Client: The target is subunit IIB of a Fusobacterium mannose/fructose/N-acetylgalactosamine PTS transporter: MIKFCRIDDKLLHGQIVMAWTRFVGAEHIVVVNDEAAQDQFKKMTLGLAKPAGVGLSVFTVEEAIKKLGAGTKKVIMVVTGNTNDALRLAERISEIKEINYGGIRQKENAQKYGDAVFLDEKDIENSKKILEKGVEINIQQLPTHPIVYLKNLL

The starting binder is a nanobody, numbered sequentially along its chain: QVQLQESGGGLVQAGGSLRLSCAASGSTSIINLAGWYRQAPGKEREFVAGITRDGATKYADSVKGRFTISRDNAKNTVYLQMNSLKPEDTAVYYCAVEGYSSDGSLRGLIVLYGYWGQGTQVTVSS

The predicted pose of the binder on its target:
């Protein structure tokens, strides 16, 4: 079952990924990123960044839709790198009910919505489409931080 | 599982050379990728060089042209030849490998495994 779905533009950031993995009780992390899934050395670096005792898969978005759409009894944490891919997942995987915006770094013409969350016009457009699918969006960098819901800021 | 043992570290003067070795044992048939990472005091561990089973390589920009990664699949050993060493190359060097395993409980999800060595110190004096 998909227990947690997160955007982090660094995909797996050591201390952050350990905190969320422990909080969620995740048995397996599914990283969804087309570039990483097709780059053997980027997959290697991701495999080395994961917490001990937790499994890792690195998929393209289409692979993730096929593999996660079939369901599993394992507690799964899904991580993707941007709002475009998060929208693609939310459109095709009905089990995803909420997406955590954990890390979306500063870029040109982006506005700040959280300590580590900066959204440009395209990110906002994607986020509105995610919300229209009935998928909640929360902003929370770490499990101990306060939760802010993006819908209340738009 | 896979066990990794690094060797070949030590103290060397700037401009010198060292050759690191990483011998793999255990379930080595699962190894697809091998590489070297390094960690200087107070810094995050960073990628240095990697090599595929069929010999394709990648290097961090900071070492390109100076370092050469190679592997001997028959001996399950990965090498890092480090030439033209600089004081900023001072770090603990870690061998790492990535492998695959099928886990039927994940309904065909591919499980990637990463294994680290214990590390070997490289110190480059000026």
């Amino acid at each position: 079952m998909i227990k947690f779905c997160r955007i982090d533009d660094k995909l797996l950031h050591g201390q952050i990924v350990m905190a969320w993995t422990r909080f969620v009780g995740a048995e397996h992390i599914v990283v969804v990123n087309d570039e990483a899934a097709q780059d053997q050395f980027k997959k290697m670096t991701l495999g080395l960044a994961k917490p001990a005792g937790v499994g890792l898969s690195v998929f393209t978005v289409e692979e993730a839709i096929k593999k996660l759409g079939a369901g599993t009894k394992k507690v799964i944490m899904v991580v993707t790198g941007n709002t475009n891919d998060a929208l693609r997942l939310a459109e095709r995987i009905s089990e995803i009910k909420e997406i955590n915006y954990g890390g979306i770094r500063q870029k040109e013409n982006a506005q700040k919505y959280g300590d580590a969350v900066f959204l440009d016009e395209k990110d906002i457009e994607n986020s509105k489409k995610i919300l229209e699918k009935g998928v909640e969006i929360n902003i929370q960098q770490l499990p101990t931080h306060p939760i802010v819901y993006l819908k209340n800021l738009l | 599982q896979v066990q990794l043992q690094e060797s070949g570290g030590g103290l060397v003067q700037a401009g010198g050379s060292l050759r690191l070795s990483c011998a793999a044992s255990g379930s080595t048939s699962i190894i697809n990728l091998a590489g070297w990472y390094r960690q200087a005091p107070g810094k995050e561990r960073e990628f240095v060089a990697g090599i595929t089973r069929d010999g394709a390589t990648k290097y961090a920009d900071s070492v390109k042209g100076r370092f050469t990664i190679s592997r001997d699949n028959a001996k399950n050993t990965v090498y890092l030849q480090m030439n033209s060493l600089k004081p900023e190359d001072t770090a603990v060097y870690y061998c790492a490998v990535e492998g695959y395993s099928s886990d039927g409980s994940l309904r065909g999800l591919i499980v990637l495994y990463g294994y680290w060595g214990q590390g070997t110190q490289v110190t480059v004096s000026s």

Where does it sit?

Consultant: Across a target helix carrying Gln40, Phe41, Lys43, Met44 and Leu48, and a strand running from Leu56 to Phe59. The binder's CDR3 pairs with that strand and reaches toward the target's His28 and Lys67. All structures and binding effects here are computed from modelled interfaces, not measured.

Client: Would you keep L109W or drop it?

Consultant: Keep it as the working design; predicted binding improves greatly. In CDR3, Leu109 rests against the target's Phe59 and Lys67. Tryptophan retains those and reaches His28, Val30, Leu68 and Ile76, apparently filling a largely hydrophobic pocket. The binder's Asp103 and Ser105 also gain polar contacts with target Lys74.

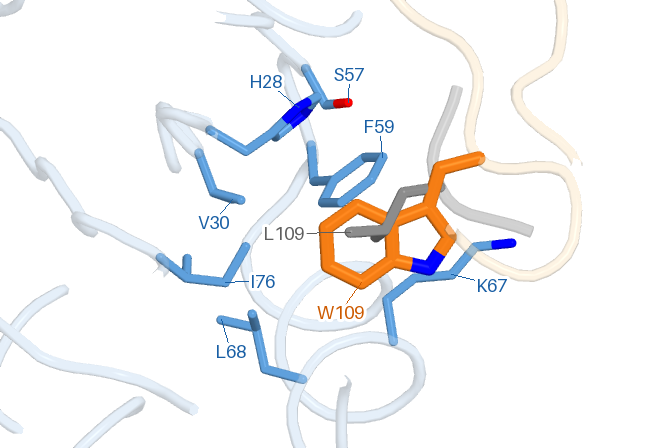
L109W beside target His28, Val30, Phe59, Lys67, Leu68 and Ile76, with the old side chain gray, the new one orange and the target blue. In every panel, a dashed line is a polar contact in that particular model; the text follows the consensus of the predictions, so the two can differ.

Client: Is W109F+V111Y likely to be harmful?

Consultant: Yes, likely very harmful, so it is dropped. No reliable pose emerges. Phenylalanine may underfill the pocket, or tyrosine may crowd target His28, which CDR3's Val111 touches; this step cannot separate them.

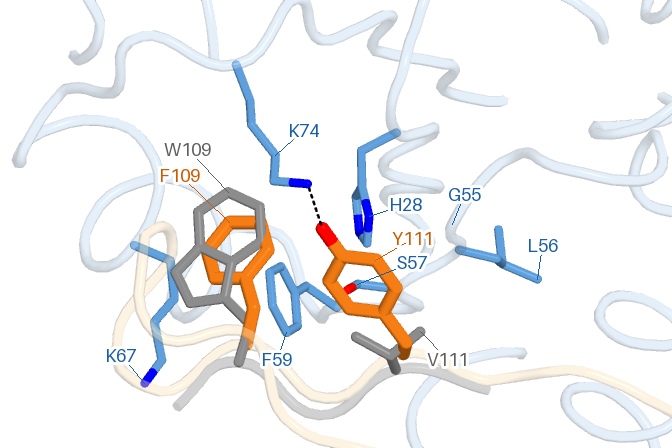
W109F+V111Y near target His28, Phe59 and Lys67.

Client: Does I110T+L112Q weaken the interaction?

Consultant: No, it is predicted to be essentially unaffected, and the working design stands. Both CDR3 positions keep their backbone hydrogen bonds, 110 to target Ser57 and 112 to Leu56. Glutamine gives up leucine's packing on Lys43 and Val58, which suggests the backbone matters more here.

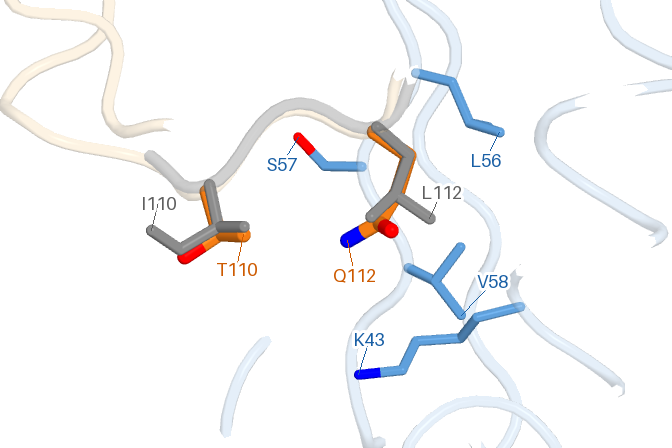
I110T+L112Q beside target Lys43, Leu56, Ser57 and Val58.

Client: Keep or drop G50S+L112M?

Consultant: Drop it; predicted binding suffers. Position 50 in CDR2 only grazes target Phe41, before and after. Met112 keeps the backbone bond to Leu56 but no longer packs against it. The binder also loses Leu33's contact with Gln40 and Tyr37's hydrogen bond to Thr45. Either replacement could be responsible.

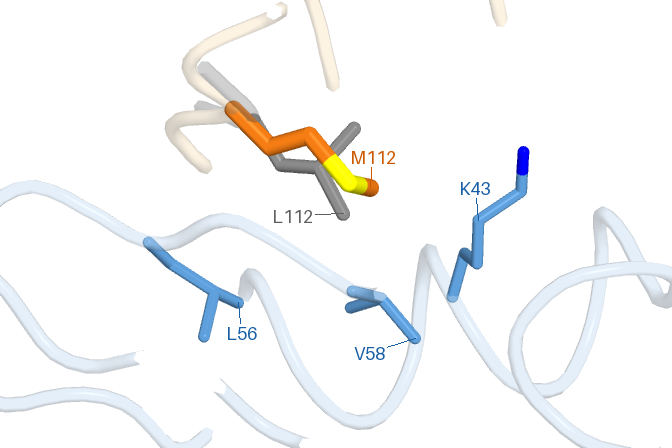
L112M beside target Lys43, Leu56 and Val58.

Client: Is I110M likely to do harm?

Consultant: No, it is likely neutral, and Ile110 stays. Methionine makes the same backbone bond to target Ser57, and neither side chain has a steady partner. The binder's Phe47 leaves target Phe41 without evident cost.

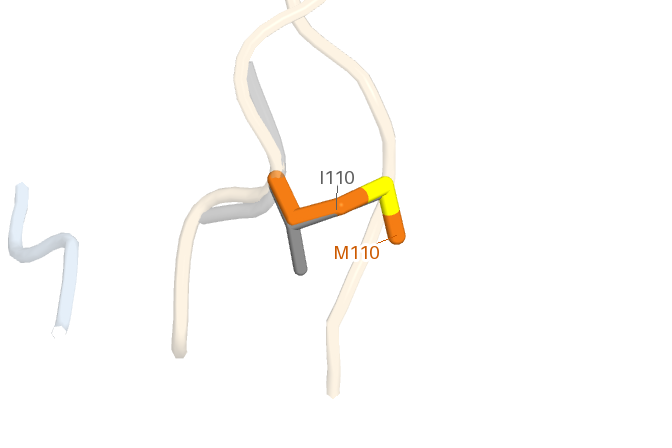
I110M, with no target residue close enough to draw.

Client: Does K58V+W109Y weaken the interaction?

Consultant: Yes, severely in the prediction, so it is discarded. There is no trustworthy pose to inspect. The step removes CDR2's Lys58, which lies against target Phe41, and swaps the pocket's tryptophan for a smaller ring bearing a hydroxyl. Either could plausibly hurt.

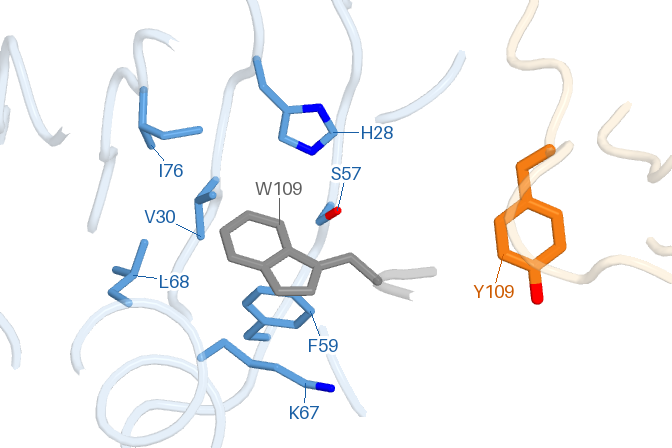
W109Y laid onto the earlier design's pose, near target His28, Val30, Phe59 and Ile76.

Client: Would you keep A96L+I110L?

Consultant: No; modelled binding suffers. At the base of CDR3, Ala96 touches target Leu48, and leucine adds Met44. Leu110 keeps the bond to Ser57. Since position 110 tolerates other replacements, I suspect bulk at 96, though that is not isolated.

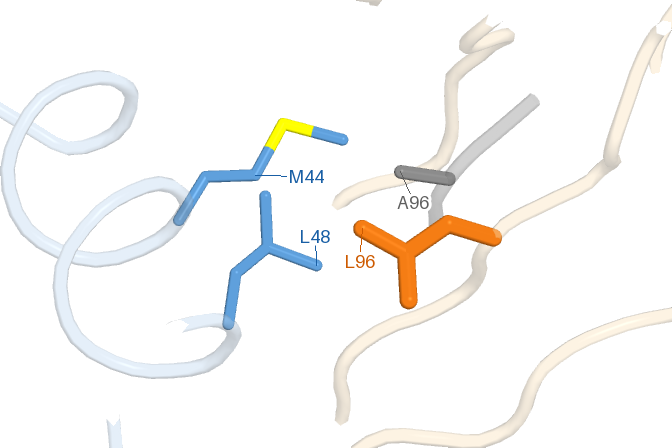
A96L beside target Met44 and Leu48.

Client: Is L33V+Y100E likely to be harmful?

Consultant: No, likely very beneficial, and it becomes the working design. In CDR1, Val33 retains leucine's contacts with target Gln40, Phe41 and Met44. In CDR3, Tyr100 has no steady partner, whereas glutamate forms a salt bridge with target Lys43. That charge pairing is an appealing explanation, but the smaller valine may also help the binder settle, as its Phe47 shifts to Met44 and its Thr52 reaches Gln40.

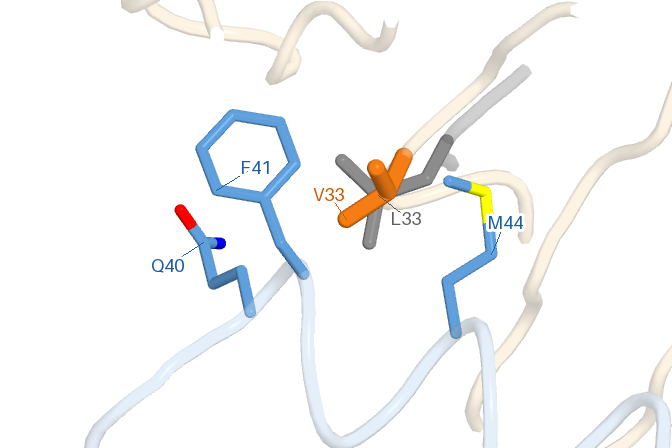
L33V beside target Gln40, Phe41 and Met44.

Client: Does G50R weaken the interaction?

Consultant: Yes, it is predicted to, so Gly50 stays. Where glycine hardly meets the target, arginine packs against Phe41 and Met44 and hydrogen-bonds to Thr45 and the Phe41 backbone. However, the binder's Tyr37 loses Thr45 and its Phe47 loses Met44. A side chain here may simply compete with its neighbours.

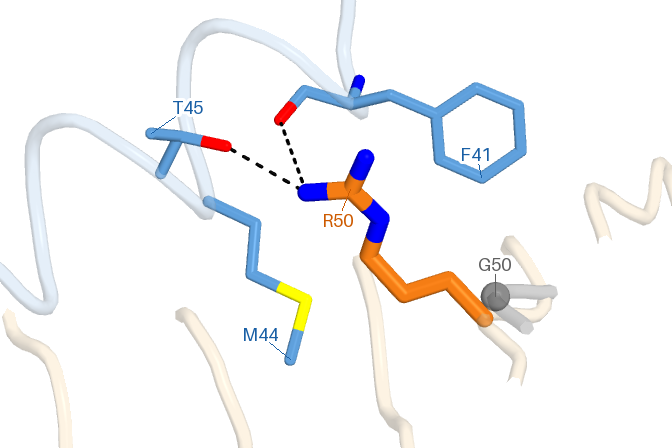
G50R beside target Phe41, Met44 and Thr45.

Client: Keep or drop V97P?

Consultant: Drop it; predicted binding suffers badly. Val97 in CDR3 only brushes target Leu48, and proline has no steady contact. Yet the pose shifts, separating the binder's Val33 from Phe41 and its Ala96 from Leu48. Proline lacks an amide hydrogen and restricts the backbone, so it probably distorts the loop's base.

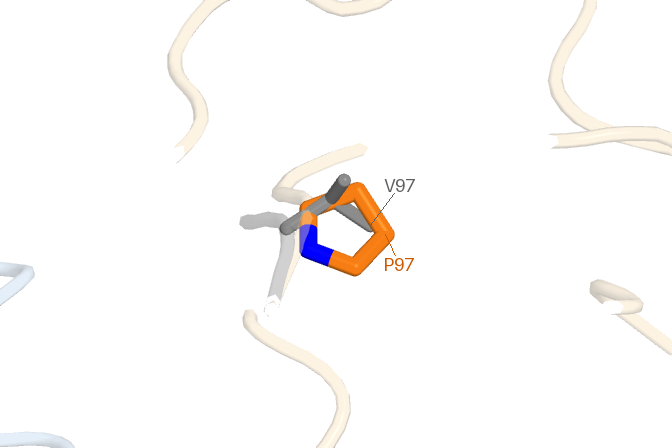
V97P with the old binder laid onto the new pose, and no target residue close enough to draw.

Client: Is L112I+G114L likely to be harmful?

Consultant: Yes, likely harmful, so neither is kept. Ile112 preserves leucine's contacts. CDR3's Gly114 skims target Gly47 and Leu48, while leucine there presses on Met44 and Leu48. The binder's Tyr37, Phe47 and Ala96 all lose contacts with that helix, suggesting the new bulk acts as a wedge.

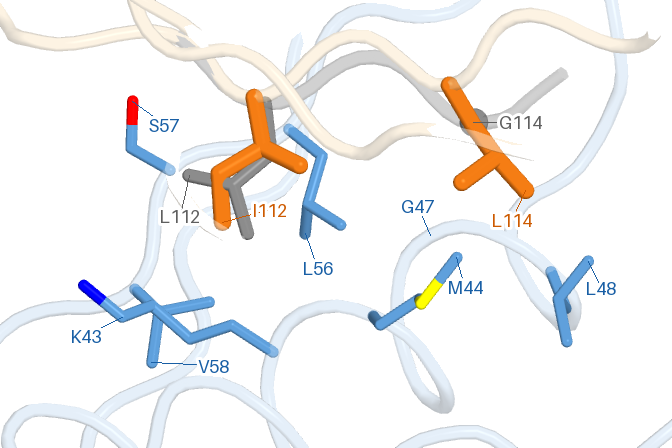
L112I+G114L beside target Met44, Gly47, Leu48 and Leu56.

Client: Does R107K+G114Y weaken the interaction?

Consultant: Yes, the modelled interaction weakens, and the working design stands. Lysine loses Arg107's faint CDR3 contact with target Ala70 and Gly71. Tyr114, unlike glycine, spreads over Met44, Gly47, Leu48 and Leu56, but the salt bridge from binder Glu100 to Lys43 disappears. Crowding at 114 again fits, though unproven.

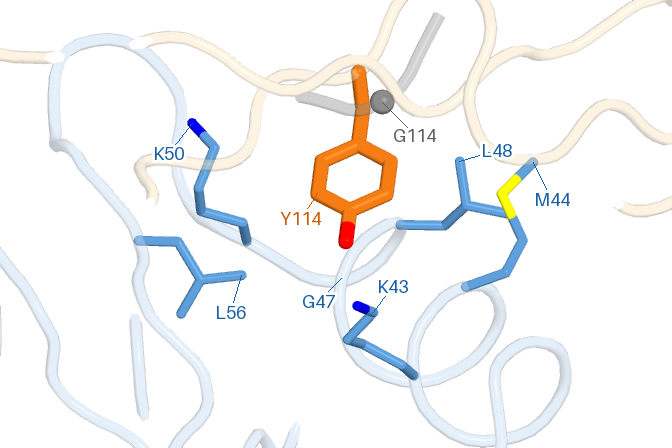
G114Y beside target Met44, Gly47, Leu48 and Leu56.

Client: Would you keep L112H or drop it?

Consultant: Either way; predicted binding doesn't shift, so Leu112 remains. Histidine keeps the backbone bond and the packing on target Lys43, Leu56 and Val58, and adds Ser57. This position evidently accepts polar side chains.

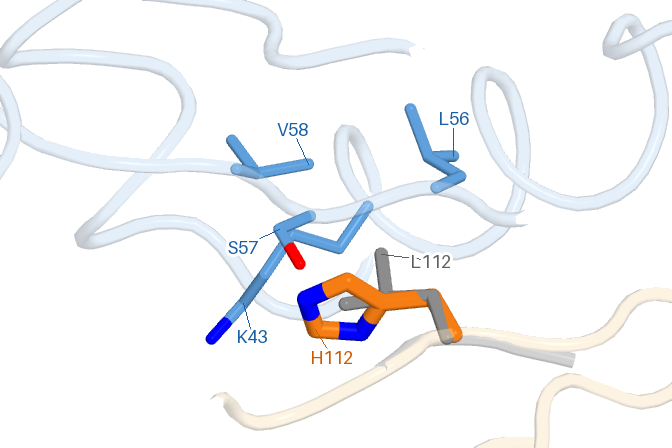
L112H beside target Lys43, Leu56, Ser57 and Val58.

Client: Is W109S+Y115I likely to be harmful?

Consultant: Yes, likely very harmful, and it is dropped. Of tryptophan's pocket partners, serine touches only target Phe59, and the binder's Glu100 loses its salt bridge. CDR3 position 115 scarcely reaches Leu48 with either side chain, so the emptied pocket is the likelier cause.

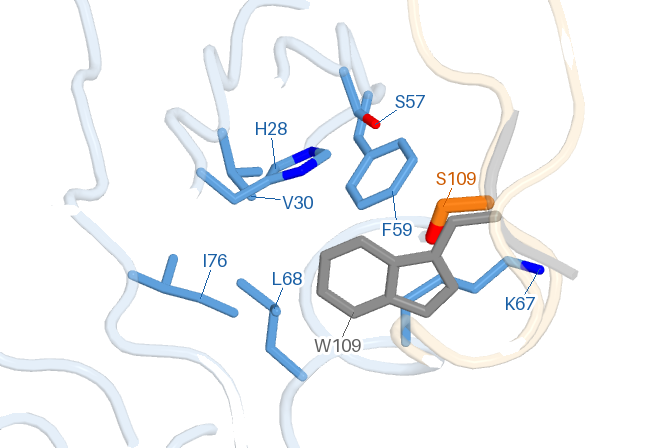
W109S near target His28, Val30, Phe59, Leu68 and Ile76.

Client: Does N32I+E98V weaken the interaction?

Consultant: No, it is predicted to tighten, and both replacements are kept. In CDR1, Asn32 hardly reaches target Gln40, whereas isoleucine packs on Gln40 and Lys43. In CDR3, Glu98 lies against Lys43 and Met44, while valine meets Met44, Gly47 and Leu48. Nonpolar side chains probably suit this greasy helix face, though the credit cannot be divided. The binder's Tyr37 loses its bond to Thr45 here too, so that loss alone cannot explain the earlier setbacks.

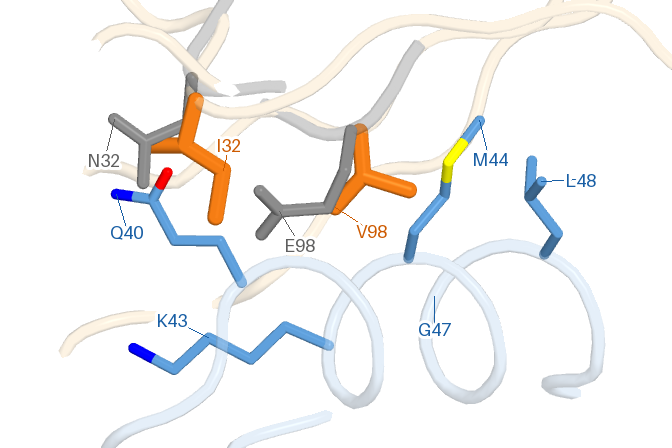
N32I+E98V beside target Gln40, Lys43, Met44, Gly47 and Leu48.

Client: Which design is best overall?

Consultant: The one carrying N32I+L33V+E98V+Y100E+L109W, with a confidently modelled interface and predicted binding far better than the start: QVQLQESGGGLVQAGGSLRLSCAASGSTSIIIVAGWYRQAPGKEREFVAGITRDGATKYADSVKGRFTISRDNAKNTVYLQMNSLKPEDTAVYYCAVVGESSDGSLRGWIVLYGYWGQGTQVTVSS

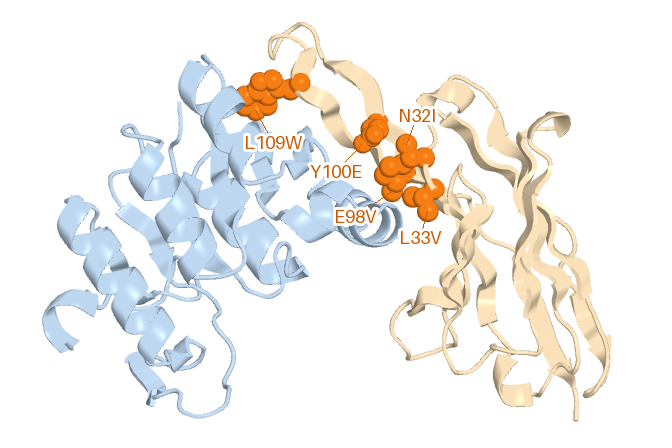
The whole final complex, target pale blue and binder pale orange, with side chains that differ from the start as orange spheres.

Client: What does this target want from a binder?

Consultant: The predictions favor tryptophan at binder position 109, filling the pocket around target His28, Val30, Phe59, Leu68 and Ile76. Every variant replacing it fares far worse, although each carries another replacement too. They also favor backbone hydrogen bonds from 110 and 112 to the target strand, with latitude in those side chains.

Against the target helix, they favor compact hydrophobic residues at 32, 33 and 98, and glutamate at 100 facing Lys43, all supported by paired replacements. They argue against proline at 97, arginine at 50 and, less certainly, bulk at 96 or 114, where added contacts come with losses elsewhere.